Antibody swaps against a sulfur relay protein

The target is a TusE/DsrC/DsvC family sulfur relay protein.

Target sequence (residues written without a prefix): MPTTTIAGRDIEVNDEGFLTDPAQWDEALGTELATLIGVEMTERHWEVVRFLRRDHAARGETPTLRRVSSEGGFPTKELFDLFPKKPAKKMSYVAGLPKPKGCV

Starting antibody Fv (heavy chain H: and light chain L:, each numbered sequentially): VH: EVQLVQSGAEVKKPGASVKVSCKASGYTITDYQMHWVRQAPGQGLEWIGYILPSFGYTTYRRKFQGRVTMTADTSTSTVYMELSSLRSEDTAVYYCARLKKLDGALVFGYWGQGTLVTVSS VL: DVQVTQSPSSLSASVGDRVTITCRSSQSLKNPFGNDRLSWYLHKPGKAPQLLIYEASNRASGVPDRFSGSGSGTDFTLTISSLQPEDFATYYCQQKGLGTYTFGQGTKVEIK

Every structure and outcome here is a computed prediction, not a laboratory measurement.

Suppose H:T58I is introduced in CDR-H2, where the threonine has no steady contact with the target. What happens to binding? It likely improves, and this variant becomes the current lead. The isoleucine makes no steady contact either, so the contacts do not explain the gain.

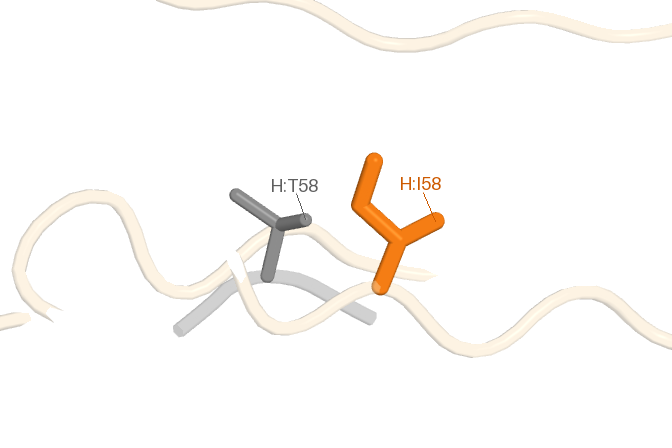
H:T58I is shown with the old side chain gray and the new one orange; target residues, blue in close-ups, are too distant to appear. Each close-up shows one of several predicted models, with close polar atoms joined by dashes; a bond that most other predictions lack is treated as absent in the text.

H:Y57, next along the loop, rests against target A28. Should we expect H:Y57I to change binding? Yes, predicted binding improves greatly, and the swap is kept. Isoleucine still meets A28, while H:Q33 gains a hydrogen bond to T35 and L:K96 a salt bridge to E32. The smaller side chain may let the surrounding loops settle closer.

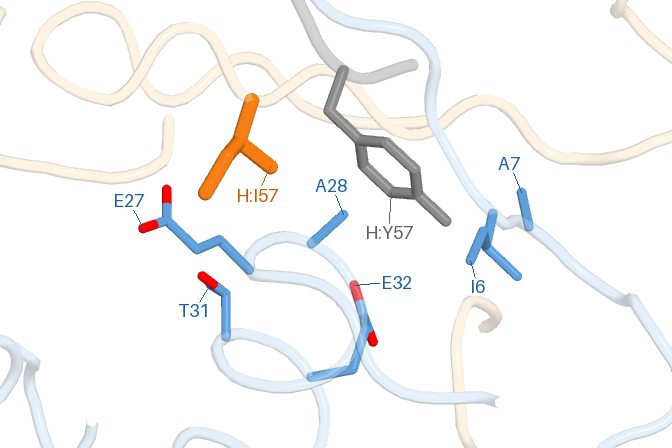
H:Y57I is shown with target E27, A28, T31 and E32.

H:G104 grazes I37 and G38, H:L106 lies against T35, G38 and E40, L:R37 meets L36, and L:K96 pairs with E32 while touching T35 and L36. Does H:G104N + H:L106P + L:R37L + L:K96M enhance binding? No, it reduces predicted binding. The pose shifts, proline retains only T35, the salt bridge disappears, and L:L98 loses E32, L33 and L36. Lost packing is a plausible cause, but no single swap can be blamed.

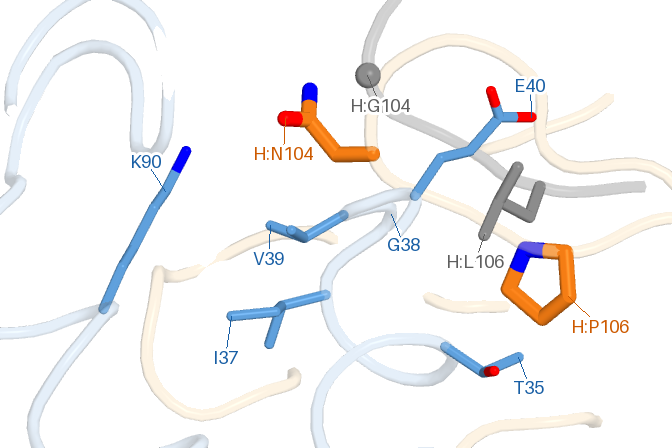
H:L106P and H:G104N are shown with target T35, I37, G38, E40 and K90.

H:K101 in CDR-H3 only brushes G38 and E40. Where does H:K101I land relative to the current lead? Far below it in the prediction. No reliable bound arrangement emerges, so there are no new contacts to read. Lysine's positive charge near acidic E40 may matter more than its light contact suggests.

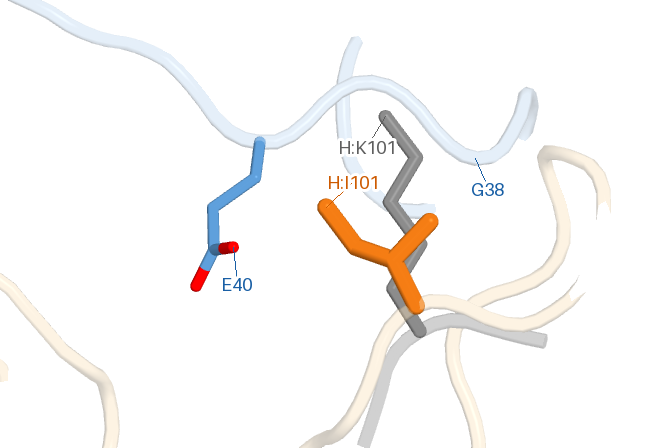
H:K101I is shown with target G38 and E40.

Take H:L106P alone, replacing the CDR-H3 leucine that covers T35, G38 and E40. Does it raise binding? It doesn't; modelled binding falls sharply. Proline keeps T35 and G38 but misses E40, although H:F55 picks up T42. The ring probably lacks leucine's reach and may also constrain the loop.

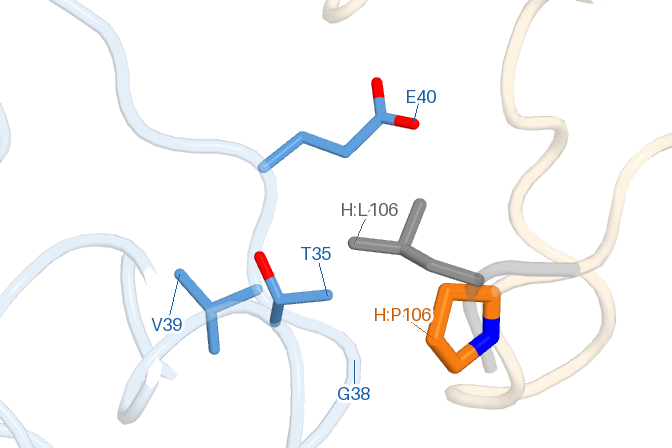
H:L106P is shown with target T35, G38, V39 and E40.

H:I57 touches A28, H:T59 touches A7, and H:L99 grazes T35. In CDR-L1, L:P32 nestles against E16, G17, F18 and Y93, its backbone hydrogen-bonded to K89. What happens to binding with H:I57H + H:T59R + H:L99Q + L:P32R? It likely drops steeply, and the antibody cannot be placed with confidence. Arginine may fit poorly in the proline's niche near K89, but the swaps cannot be judged separately.

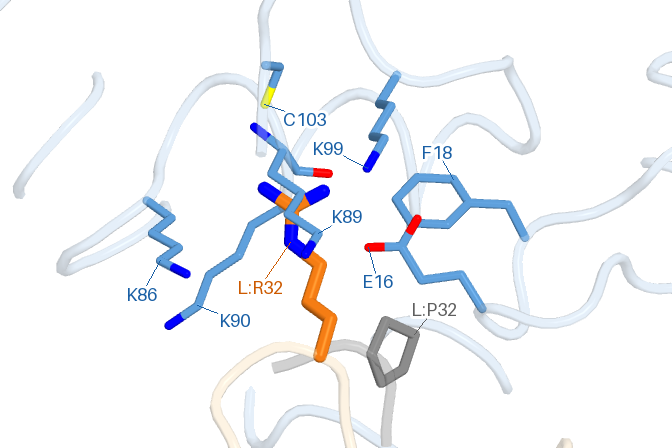
L:P32R is laid onto the earlier design's pose beside target E16, F18, K86, K89 and K90.

H:S54 and L:L29 have no steady target contacts. In CDR-L3, L:K96 forms the E32 salt bridge, and L:L98 contacts target I11, L29, E32, L33 and L36. What would H:S54K + L:L29A + L:K96M + L:L98I do to binding? It would likely improve it, and all four swaps enter the current lead. H:K54 and L:A29 form no steady contacts, L:M96 skims T35 and L36, and L:I98 meets I11 and L33. Elsewhere H:Y50 gains T31, and H:F55 gains T42 and E43. That added packing may outweigh the lost salt bridge, though which swap produces it is unclear.

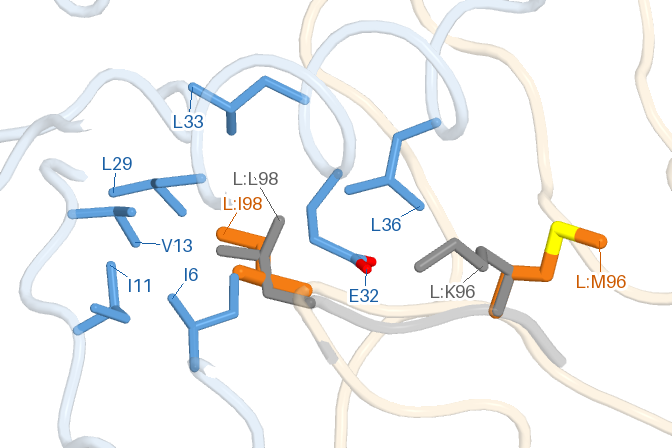
L:L98I and L:K96M are shown with target I11, L29, E32, L33 and L36.

H:P53 in CDR-H2 makes no lasting contact with the target. Should H:P53V leave binding intact, or change it? It is predicted to leave it intact, and the current lead stands. Valine also stays off the target, and although H:I57 loses T31, the loop seems not to depend on proline's rigidity.

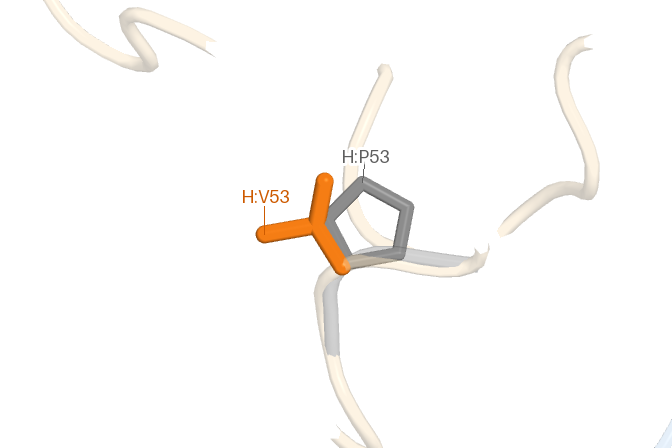
H:P53V is shown with no target residue near enough to draw.

H:G56, in the same loop, also lacks a steady partner. Does H:G56S enhance binding? No, computed binding is about the same, so glycine stays. Serine finds no partner either, suggesting room for a small side chain but no benefit from it.

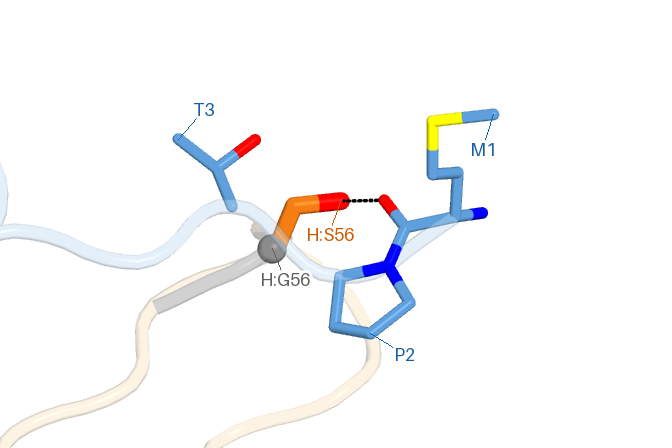
H:G56S is shown with target M1, P2 and T3.

H:Q33 hydrogen-bonds to T35, H:F55 lies against M41, T42, E43 and W46, H:T59 grazes T5, A7 and E32, and L:P32 occupies its niche by F18 and Y93. Where does H:Q33H + H:F55N + H:T59N + L:P32Q land? It is predicted to fall below the current lead. H:H33 touches T31 instead of bonding to T35, H:N55 loses the whole patch, and L:Q32 keeps only Y93. A new hydrogen bond from H:N59 to the A7 backbone apparently cannot repay these combined losses.

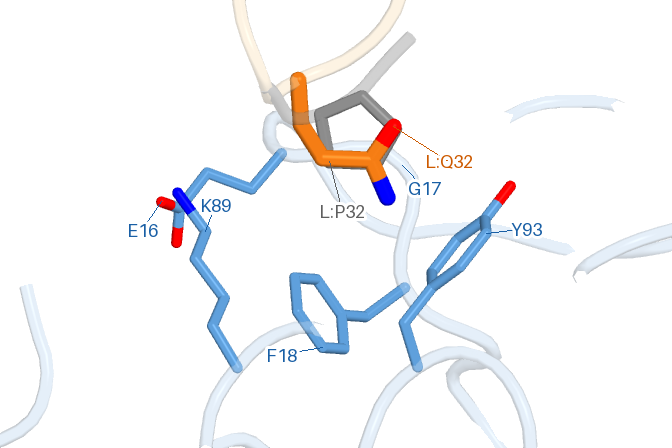
L:P32Q is shown with target E16, G17, F18, K89 and Y93.

H:Y50 in CDR-H2 presses on T31 and E32 and hydrogen-bonds to E32. Does H:Y50H raise binding? It doesn't; predicted binding is flat, and tyrosine stays. Histidine keeps the bond to E32 and H:T59 adds another, while L:G99 loses its bond and L:Y101 its packing there. The exchanges around this glutamate seem to cancel.

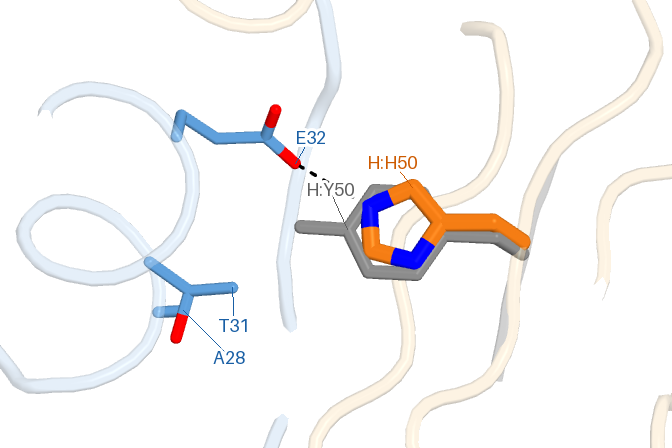
H:Y50H is shown with target A28, T31 and E32.

H:G104 in CDR-H3 lightly touches I37 and G38. What happens to binding with H:G104L? It likely stays put, and the swap is not kept. Leucine reaches K85, while H:I57 loses T31. Leaning on a flexible lysine probably offers little.

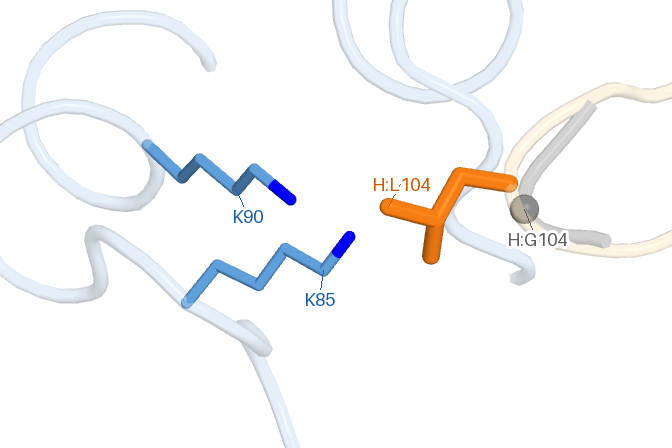
H:G104L is shown with target K85 and K90.

Suppose H:L106T replaces the leucine spanning T35, G38 and E40. What happens to binding? It probably weakens greatly. Threonine touches T35 and hydrogen-bonds to its backbone but gives up G38 and E40. H:K101 gains E40, yet H:Y32 loses it, and H:F55 loses T42 and E43. The new bond appears a poor substitute for leucine's nonpolar bulk.

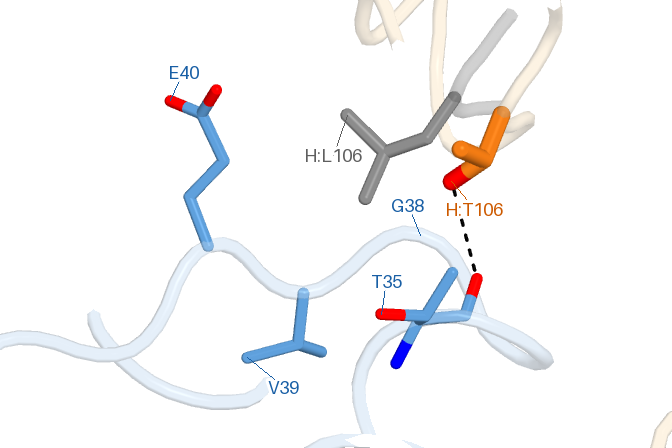
H:L106T is shown with target T35, G38, V39 and E40.

Should we expect H:L106S, at the same site over T35, G38 and E40, to change binding? Yes, the prediction is much worse. Serine likewise holds only T35, bonding to its backbone. H:Q33 loses its own T35 bond, and H:Y50 and H:F55 each shed packing. Again, a short polar side chain seems unable to span this surface.

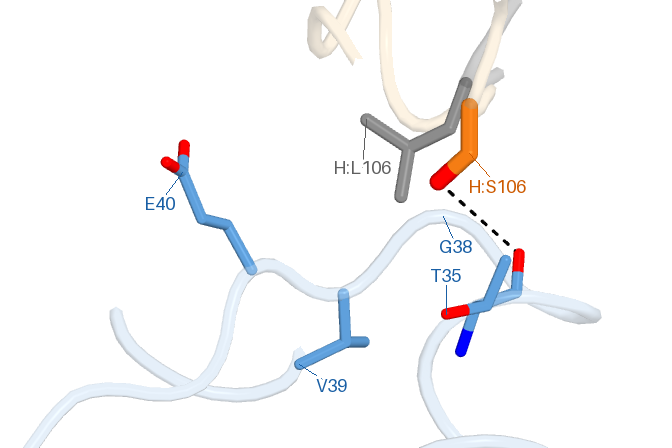
H:L106S is shown with target T35, G38, V39 and E40.

L:I98 sits against I11 and L33. Does L:I98L, restoring the original residue, enhance binding? No, modelled binding is essentially unaltered, and isoleucine stays. Leucine contacts T4, E32, L33 and L36, so either isomer seems to suit this largely hydrophobic patch. The earlier four-swap gain therefore probably owes little to L:L98I.

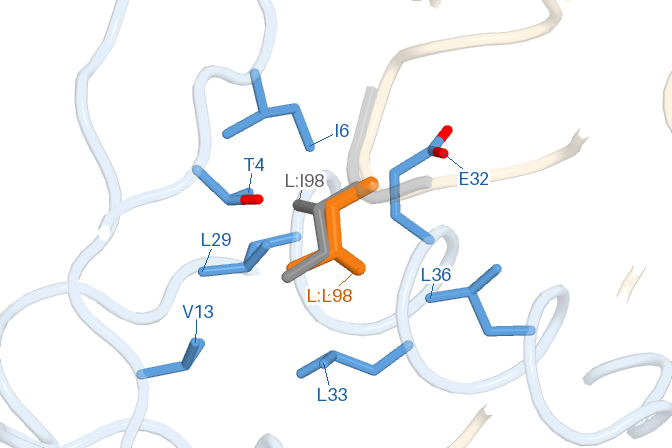
L:I98L is shown with target T4, E32, L33 and L36.

H:I58 now brushes T5. Where does H:I58L land relative to the current lead? On par in the prediction, so it is not adopted. Leucine skims T3 and T5, contacts probably too faint for the side chain's branching to matter.

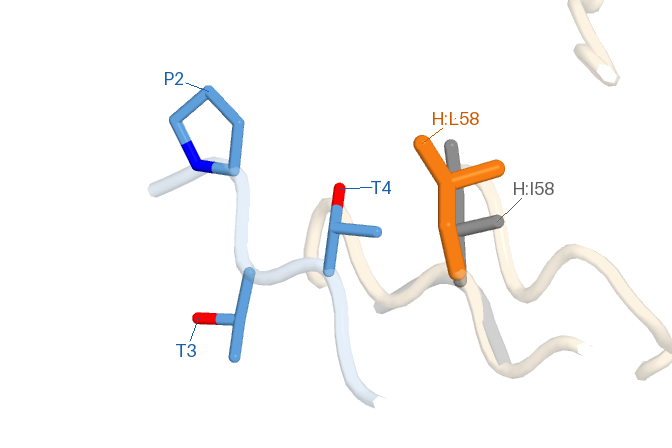
H:I58L is shown with target P2, T3 and T4.

L:G97 in CDR-L3 makes glancing contact with E32 and L36. Does L:G97Y raise binding? It doesn't; expected binding is level, and glycine remains. Tyrosine reaches T4, but H:Y50 and H:I57 both lose T31, which may offset the added contact.

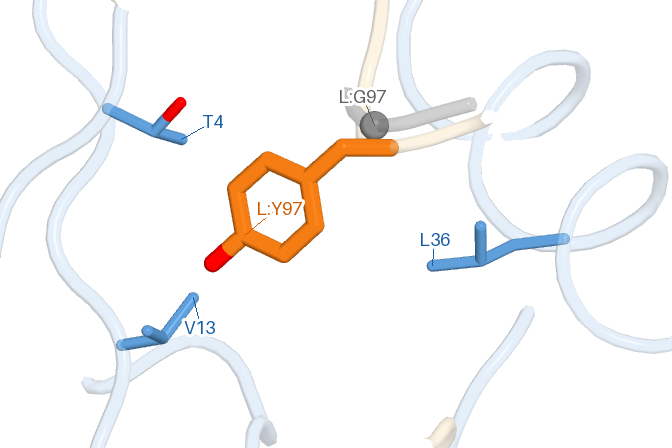
L:G97Y is shown with target T4, V13 and L36.

In the current lead, H:L106 still covers T35, G38 and E40. What happens to binding when H:L106P is made in this newer background? It likely goes down. Proline holds only T35, L:F33 loses Y93, and L:Y101 loses its bond to E32. New backbone hydrogen bonds from H:I58 to T3 and T5 apparently do not compensate.

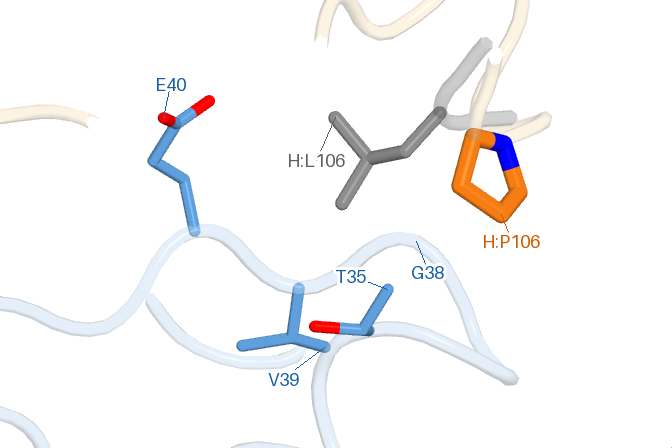
H:L106P is shown in the newer background with target T35, G38, V39 and E40.

The best design overall carries H:S54K + H:Y57I + H:T58I + L:L29A + L:K96M + L:L98I. It is predicted to bind far better than the starting antibody, with a confidently modelled interface.

Final sequence: VH: EVQLVQSGAEVKKPGASVKVSCKASGYTITDYQMHWVRQAPGQGLEWIGYILPKFGIITYRRKFQGRVTMTADTSTSTVYMELSSLRSEDTAVYYCARLKKLDGALVFGYWGQGTLVTVSS VL: DVQVTQSPSSLSASVGDRVTITCRSSQSAKNPFGNDRLSWYLHKPGKAPQLLIYEASNRASGVPDRFSGSGSGTDFTLTISSLQPEDFATYYCQQMGIGTYTFGQGTKVEIK

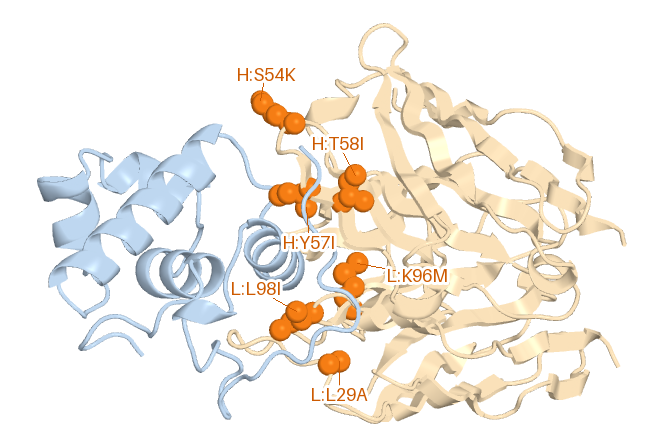
The final complex is shown with the target pale blue, the binder pale orange and the side chains that differ from the start as orange spheres.

The predictions favor a binder that surrounds the target's E27 to I37 helix and the loop after it. H:Y50, L:Y101 and the L:G99 backbone hydrogen-bond to E32, H:Q33 to T35, and L:N31 and L:R37 to the L36 backbone. Nonpolar rings flank these bonds: H:F55 by M41 and W46, and L:P32 and L:F33 around Y93. Support for those rings comes from contacts and, for the first two, combined swaps only.

The clearest preferences are isoleucine over tyrosine at H:57, lysine over isoleucine at H:101 near G38 and E40, and leucine at H:106. Either leucine or isoleucine serves at L:98, and isoleucine at H:58 beats threonine for reasons the contacts leave open. Added bulk at H:104 or L:97 brings no predicted gain. Above all, the predictions argue against making H:101 hydrophobic or trading the reach of H:L106 for proline, threonine or serine, even when the trade adds a hydrogen bond.